# Substitutions in an antibody Fv modelled against a MoaD/ThiS family protein

The target was a MoaD/ThiS family protein from an Aerophobetes bacterium.

Target sequence (residues unprefixed): MKVKVQLRLLKVNDDVEIELKESSTIRHLLEKLVSIYGDDLKKLIYSTRQRFGVMAIVNGERSKLDQKLKHKDELLLILPVVGG

Starting Fv (heavy chain H: and light chain L:, each numbered sequentially): VH: QVHLQQSGAELMKPGASVKISCKATGYTFTDGILEWVKQRPGHGLEWLGEILPQINFSHYNEKFKGKATFTTDTSSNTAYMQLSSLTSEDSAVYYCSRFDGSAGQYYWGQGTSVTVSS VL: DIVMTQATPSIPVTPGESVSISCRSNKSLDDYPFYSDLYWFLQRPGQSPRLLIFRVSDRGSGVPDRFSGSGSGTAFTLRISRVEAADVGIYFCLQTDPVQSTFGAGTKLELK

Computed backbone of the complex, before any changes:
């Protein structure tokens, strides 16, 4: 299945289409994106236990890691906090 | 520093709507999430949801979808929460709040008391 | 949904004692790259909540070091050494996750 991902992160700003196995979750998508974008993305997703890290929005709804994705889902990954 | 100033107490009739405000100062209002919290005596604290003004995105606690509506006015650095179809269950103190992890601070407004008389 | 349980509604204390307040979740808060953050607050009568602990164990700005947080998985503890009269009030835990934030019901700390 294929999903569209808008990356709106400080150092990672891109629009991509990602192919995933059927029944893939948002966790699987994030792992695949880390393999593509490397440490810049990994640090944004995994380096902090902060509420205001990367926000994942799937088809206009905030999402959990274990949420299963569907073909043609549209995702926005955004960093909501920059500080003052 | 950071300050969240809420509007004053409201005395309301059942079935009406009320809109309370939270004026933010001391930080860039469009940076980060602002939250709304309900406190009833004997019921503790309930998270109503959040708004991210940067992208005009609101996320609601499922329990309060249809009851609460969040808006902002970025020109005045003010967040609003509207409660619709008021009942006695809506009588509470309502807070706006914001966490800033780099400052080690969780900022809270002073609270707005809403009383729905029968 | 994640439920936060504070099993003890009230703890009577004598000034100078040390106390522990527990908070438990029905699901692990450590299970991801998406993690839930865990906070502790004190609310005194007529006041807004005051942050004590964030990220399980980090003290908020200006919070005395006699407050400490610990825990992982589903079990979390706030420890208060050398309780003072000013520490009376209701202590809440809060978890945050990408979808919903959830408060514990609170634990009242009161003087004997």
């Amino acid at each position: 299945m294929k999903v569209k991902v808008q990356l709106r992160l400080l150092k990672v700003n891109d629009d991509v289409e990602i192919e995933l196995k059927e029944s893939s979750t948002i966790r699987h998508l994030l792992e695949k994106l880390v393999s593509i974008y490397g440490d810049d993305l990994k640090k944004l997703i995994y380096s902090t236990r902060q509420r205001f890290g990367v926000m994942a929005i799937v088809n206009g709804e905030r999402s959990k890691l274990d949420q299963k994705l569907k073909h043609k889902d549209e995702l926005l990954l955004i960093l909501p906090v920059v500080g003052g | 520093q950071v300050h969240l100033q809420q509007s004053g107490a409201e005395l309301m009739k059942p079935g009406a709507s009320v809109k309370i405000s939270c004026k933010a100062t001391g930080y860039t209002f469009t940076d980060g999430i602002l939250e709304w919290v309900k406190q009833r005596p004997g019921h503790g604290l309930e998270w109503l949801g959040e708004i991210l003004p940067q992208i005009n995105f609101s996320h609601y606690n499922e329990k309060f979808k249809g009851k609460a509506t969040f808006t902002t006015d970025t020109s005045s650095n003010t967040a609003y929460m509207q409660l619709s179809s008021l009942t006695s269950e809506d009588s509470a103190v309502y807070y706006c709040s914001r966490f800033d992890g780099s400052a080690g601070q969780y900022y809270w407004g002073q609270g707005t008391s809403v009383t729905v008389s029968s | 949904d994640i439920v936060m349980t504070q099993a003890t509604p009230s703890i009577p204390v004598t000034p100078g004692e040390s106390v522990s307040i527990s908070c438990r979740s029905n699901k692990s808060l450590d299970d991801y790259p998406f993690y839930s953050d865990l906070y502790w607050f004190l609310q005194r009568p007529g006041q807004s909540p005051r942050l004590l602990i964030f990220r399980v164990s980090d003290r908020g700005s200006g919070v005395p070091d006699r407050f400490s947080g610990s825990g992982s998985g589903t079990a979390f503890t706030l420890r208060i050494s050398r309780v003072e009269a000013a520490d009376v009030g209701i202590y809440f835990c809060l978890q945050t996750d990408p979808v919903q934030s959830t408060f514990g019901a609170g634990t009242k700390l009161e003087l004997k």

All structures and effects on binding described here came from computer prediction, not from laboratory measurement.

## 1. H:L52I and L:S101Y

H:L52 in CDR-H2 lay against target M55 and P80, and L:S101 in CDR-L3 hydrogen-bonded to R51. With H:L52I and L:S101Y, the predicted binding ranked below that of the starting Fv, which remained the working design. The mutant could not be placed reliably. Tyrosine may have crowded R51, or the branching of isoleucine may have fitted poorly.

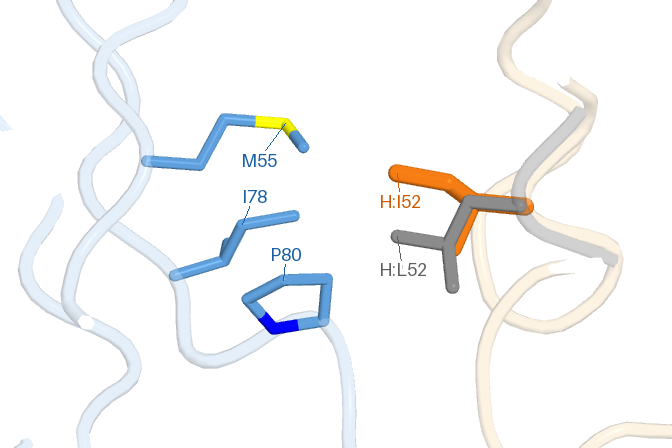
H:L52I near M55, I78 and P80, with the old side chain gray, the new one orange and target residues blue. These views use one predicted model apiece and draw its polar contacts as dashes; the text follows the consensus of the predictions, so the two can differ.

## 2. H:I33D and H:F99M

H:I33 in CDR-H1 touched F52 and M55, while H:F99 in CDR-H3 also rested on F52. After H:I33D and H:F99M, predicted affinity fell sharply, and no dependable pose emerged. Burying a carboxylate in this nonpolar patch was probably costly, although the lost aromatic ring may also have mattered.

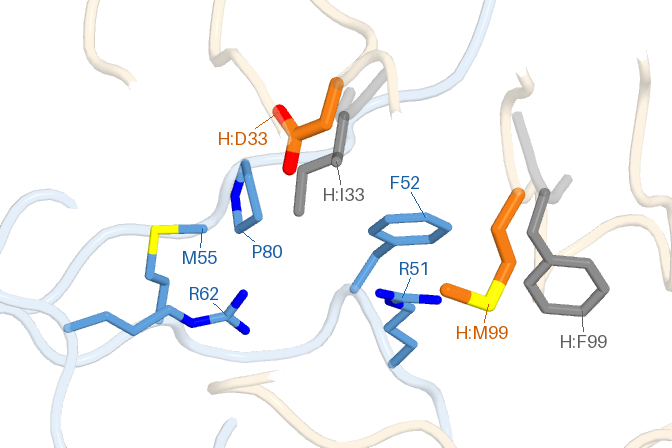
H:I33D and H:F99M overlaid on the earlier pose, near F52, M55 and P80.

## 3. H:I33L and L:F34L

H:I33 again started from its contacts with F52 and M55, and L:F34 in CDR-L1 met L30, A56 and L65. According to the model, H:I33L with L:F34L left binding about the same, and the pair was not kept. The heavy-chain leucine retained M55, and the light-chain leucine retained L30 and L65. Elsewhere, H:L52 lost P80 and L:Y35 lost T48. Either both hydrophobic replacements were tolerated or their effects cancelled.

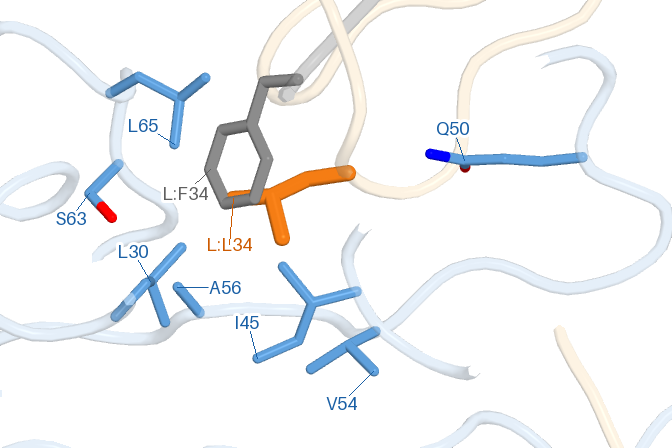
L:F34L among L30, A56 and L65.

## 4. L:F34L and L:T96D

L:F34 contacted L30, A56 and L65, and L:T96 in CDR-L3 lay against R51. Together, L:F34L and L:T96D appeared detrimental to predicted binding, and the mutant's position was uncertain. Aspartate might seem to suit an arginine, but R51 already paired with H:E35 and H:E50, so another acid may have been unwelcome. The leucine could also have contributed.

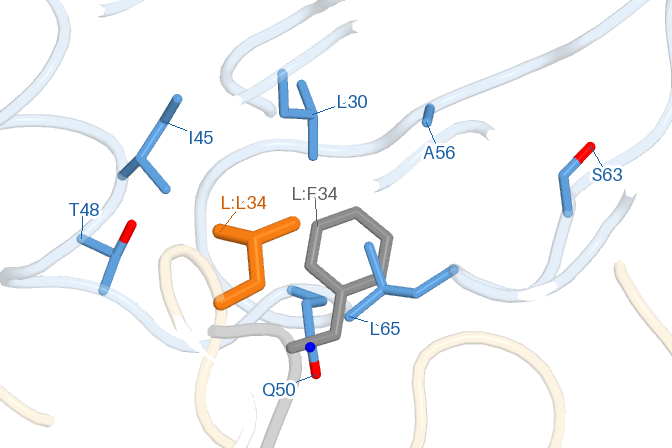
L:F34L with L30, I45, A56 and L65.

## 5. H:R98V and L:D37E

H:R98 in CDR-H3 had no consistent target contact, and L:D37 in CDR-L1 only grazed R49 and R51. With H:R98V and L:D37E, the mutant ranked higher in predicted binding and became the working design.

The valine settled against V82, and the longer glutamate reached R49 and Q50. H:Y27 and H:D100 also gained V82, and H:D31 formed a main-chain hydrogen bond with V81, while L:P33 lost L65 and L:Y35 lost T48. Removing a long, charged side chain plausibly made room for the target's nonpolar C-terminal tail, though neither substitution was tested alone.

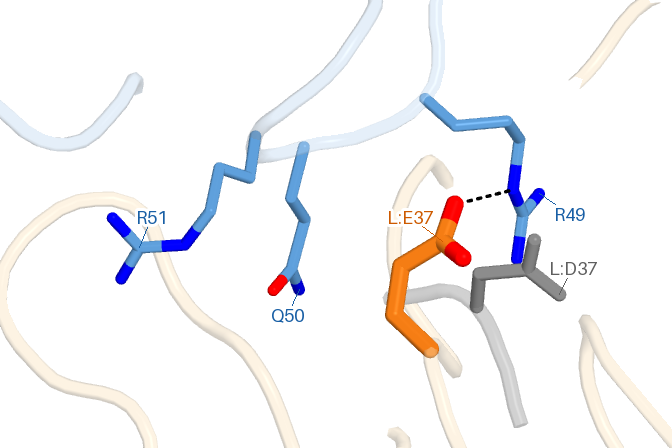
L:D37E beside R49, Q50 and R51.

## 6. H:G32V and L:F34L

H:G32 in CDR-H1 shared a backbone hydrogen bond with V81, and L:F34 now touched R27, Y46 and L65. On introducing H:G32V and L:F34L, expected affinity dropped steeply, leaving no credible arrangement of the complex. Glycine allows close backbone approach, which valine may have blocked, but the leucine's share was unknown.

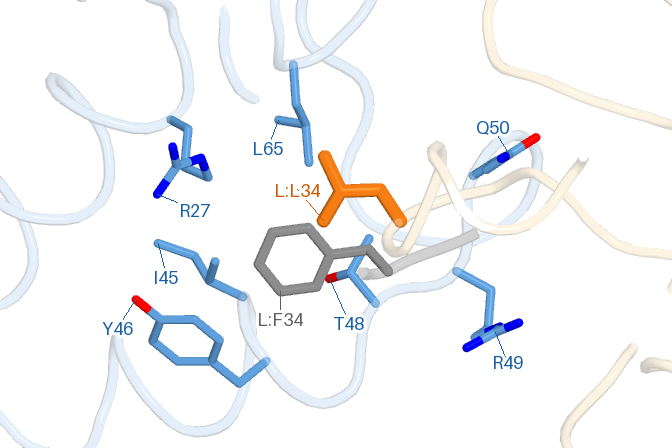
L:F34L superimposed on the earlier pose, near R27, Y46 and L65.

## 7. H:D100G and L:P98V

H:D100 in CDR-H3 bordered V82, and the backbone of L:P98 in CDR-L3 hydrogen-bonded to R62. The model indicated that H:D100G with L:P98V greatly diminished binding, and it offered no trustworthy pose. Adding a glycine and removing a proline both tend to loosen loops, so either may have disturbed a shape that fitted the target.

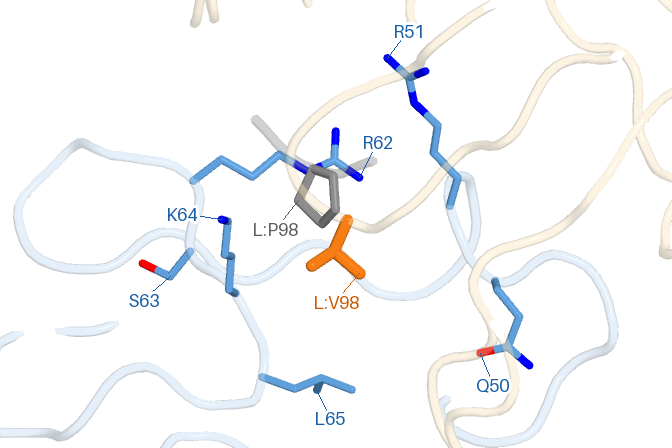
L:P98V near R62, S63 and K64.

## 8. H:D31L and H:D100L

H:D31 in CDR-H1 bonded to V81 through the main chain, and H:D100 touched V82. The combination of H:D31L and H:D100L appeared highly detrimental in the prediction, with the binding geometry unresolved. Leucines might seem apt beside two valines, and the contacts did not explain the loss. The aspartates may have supported their loops' conformations.

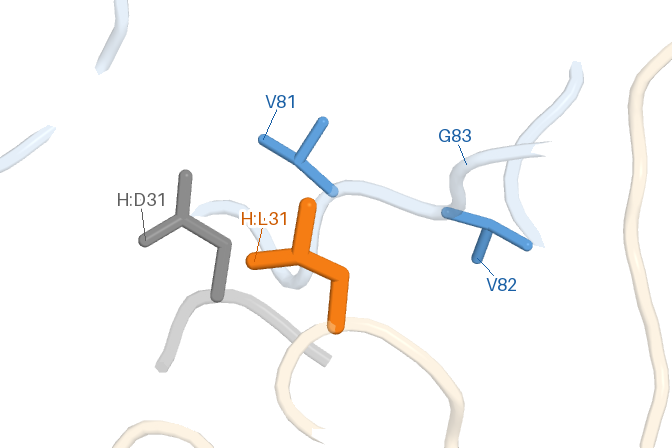
H:D31L alongside V81, V82 and G83.

## 9. H:I55W and L:F34M

H:I55 in CDR-H2 rested on I78, and L:F34 on R27, Y46 and L65. With H:I55W and L:F34M, predicted binding ranked far below the working design's, and no placement was convincing. Tryptophan may have been too bulky for the strand surface, or flexible methionine a poor substitute for a flat ring.

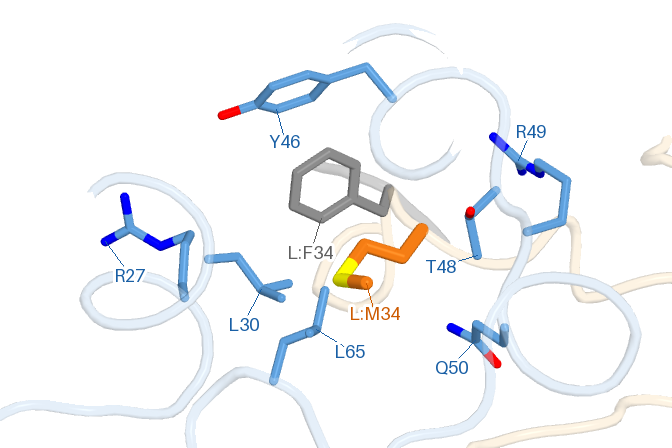
L:F34M laid onto the earlier pose, near R27, Y46 and L65.

## 10. L:Y35A and L:S101A

L:Y35 in CDR-L1 lay against R49 and L65, and L:S101 hydrogen-bonded to R51. After L:Y35A and L:S101A, predicted affinity increased, and this mutant became the working design.

L:A35 formed a backbone hydrogen bond with Y46, whereas L:A101 scarcely reached R51. H:L52 gained M55, and H:I55 lost I78. Removing the tyrosine ring perhaps let CDR-L1 approach the helix, although the two effects were not separated. The serine's hydrogen bond seemed dispensable, suggesting that any difficulty with tyrosine at that position in mutant 1 came from bulk.

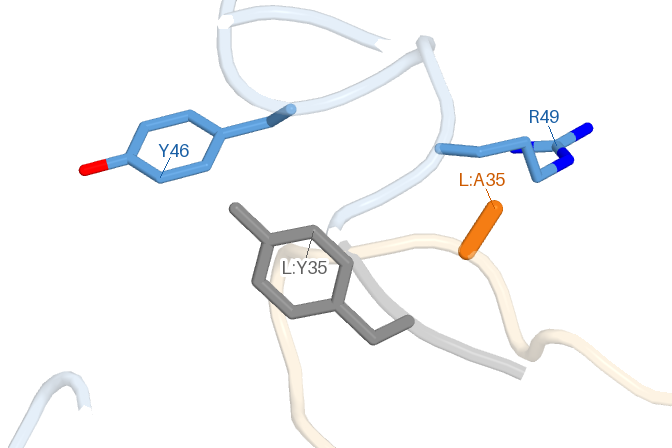
L:Y35A near Y46 and R49, with the old binder laid onto the new pose.

## 11. H:Y27N

H:Y27 in CDR-H1 leaned on V82. By the model's account, H:Y27N diminished binding, and it was not retained. The asparagine touched G83 instead. H:T28 gained contact and a backbone hydrogen bond with G83, and the L:Y32 backbone bonded to R27, but the bond between L:A35 and Y46 disappeared. The new polar contacts apparently did not compensate for this and for the loss of aromatic cover over V82.

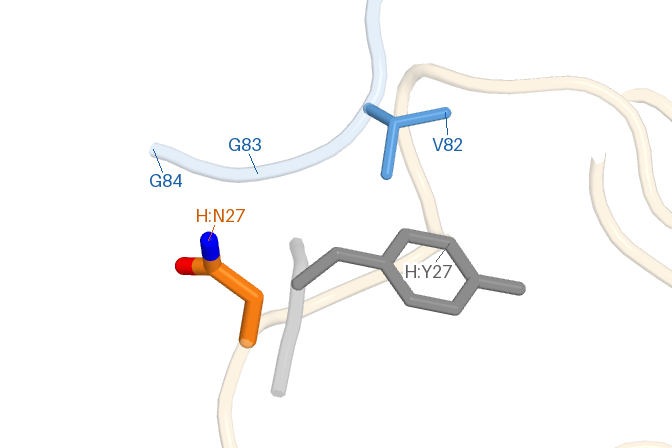
H:Y27N beside V82, G83 and G84.

## 12. L:P33F and L:P98T

L:P33 in CDR-L1 sat against Y46, while L:P98 touched Q50 and bonded through its backbone to R62. L:P33F with L:P98T appeared severely detrimental to modelled binding, and the complex had no well-defined pose. Each substitution removed a proline that may have held its loop in shape, and phenylalanine also added bulk against the helix.

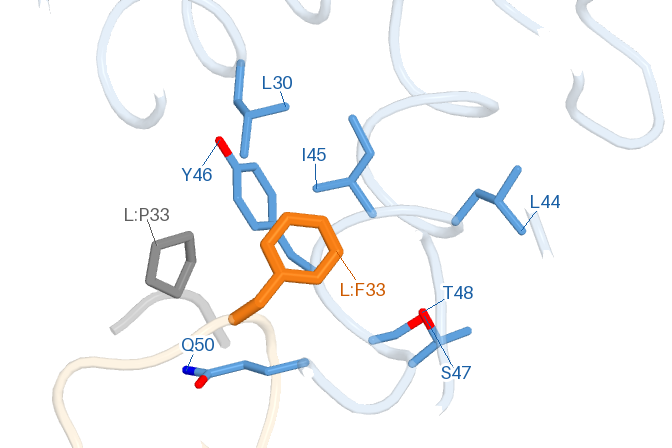
L:P33F overlaid on the earlier pose, near I45, Y46 and S47.

## 13. H:G32D

H:G32 made a main-chain hydrogen bond with V81. With H:G32D alone, the mutant ranked far below the working design in predicted binding and could not be positioned with confidence. This loss belonged to a single position. Together with the valine in mutant 6, it suggested that the backbone pairing left little room for a side chain, charged or nonpolar.

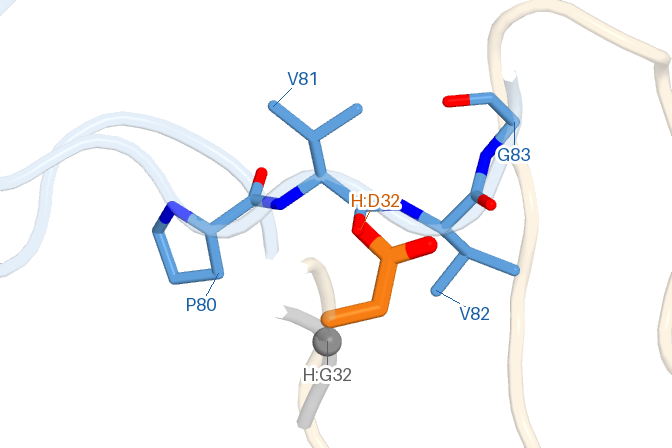
H:G32D superimposed on the earlier pose, beside P80, V81 and V82.

## 14. L:F34W and L:P98E

L:F34 nestled among I45, Y46, Q50 and L65, and L:P98 still engaged Q50 and R62. Following L:F34W and L:P98E, expected affinity decreased greatly, and no reliable pose was found. Tryptophan may have overfilled its site. All three mutants lacking L:P98 had now fared much worse, consistent with a need for its rigidity, although each carried a second substitution.

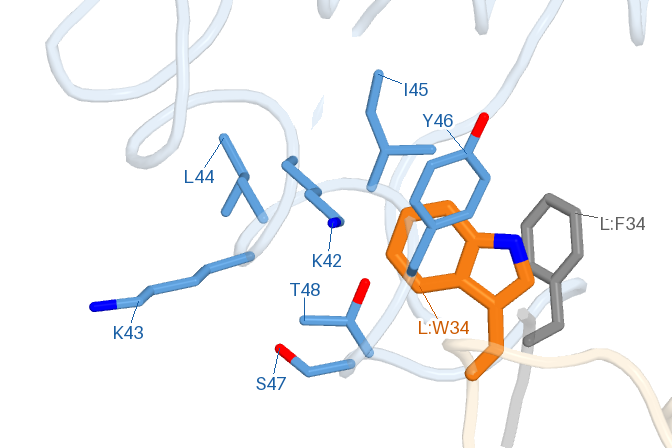
L:F34W laid onto the earlier pose, near L44, I45 and Y46.

## 15. H:I33L

H:I33 now contacted M55 and P80. In the model, H:I33L enhanced binding, and it was carried forward. Leucine kept the same partners, so its contacts alone did not explain the gain. Nearby, H:L52 exchanged M55 for I78, and H:I55 regained I78, suggesting that the differently branched side chain let this hydrophobic cluster settle better. In mutant 3, any such benefit may have been masked by L:F34L or by the earlier background.

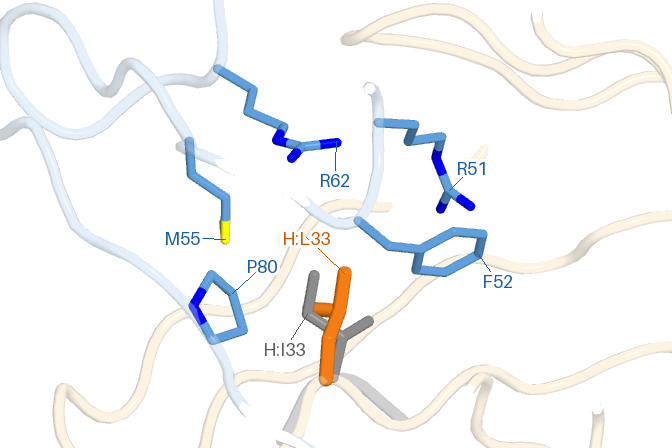
H:I33L near F52, M55 and P80.

## The resulting design

Mutant 15 was the best overall, carrying H:I33L, H:R98V, L:Y35A, L:D37E and L:S101A. Its predicted binding was far better than that of the starting Fv, and its interface was modelled with moderate confidence.

Final sequence: VH: QVHLQQSGAELMKPGASVKISCKATGYTFTDGLLEWVKQRPGHGLEWLGEILPQINFSHYNEKFKGKATFTTDTSSNTAYMQLSSLTSEDSAVYYCSVFDGSAGQYYWGQGTSVTVSS VL: DIVMTQATPSIPVTPGESVSISCRSNKSLDDYPFASELYWFLQRPGQSPRLLIFRVSDRGSGVPDRFSGSGSGTAFTLRISRVEAADVGIYFCLQTDPVQATFGAGTKLELK

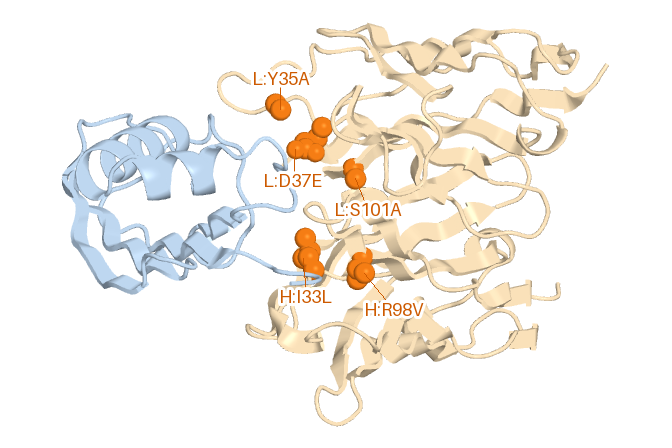
The final complex, with the target pale blue, the binder pale orange and side chains that differ from the start as orange spheres.

## What the target asked of a binder

The predictions favored hydrophobic side chains over the target's M55, I57, I78 and P80, supplied by H:L33, H:L52, H:I55 and H:F57, with aromatic H:F99, H:Y106 and L:Y39 around F52. At the tail, they favored glycine at H:32 for backbone pairing with V81 and tyrosine at H:27 against V82, joined there by H:V98 and H:D100.

The target's arginines were met by acids: H:E35 and H:E50 at R51, H:E50 at R62, L:D31 at R27 and L:E37 beside R49. L:P33 and L:F34 covered Y46, and L:P98 presented its backbone to R62. Alanines at L:35 and L:101 were favored as a pair.

The clearest changes to avoid were aspartate in place of H:G32 and asparagine in place of H:Y27. Paired substitutions argued more tentatively against a charge at H:33, another acid at L:96, large rings at H:55 or L:101, and replacement of L:P33, L:F34, L:P98, H:D31 or H:D100.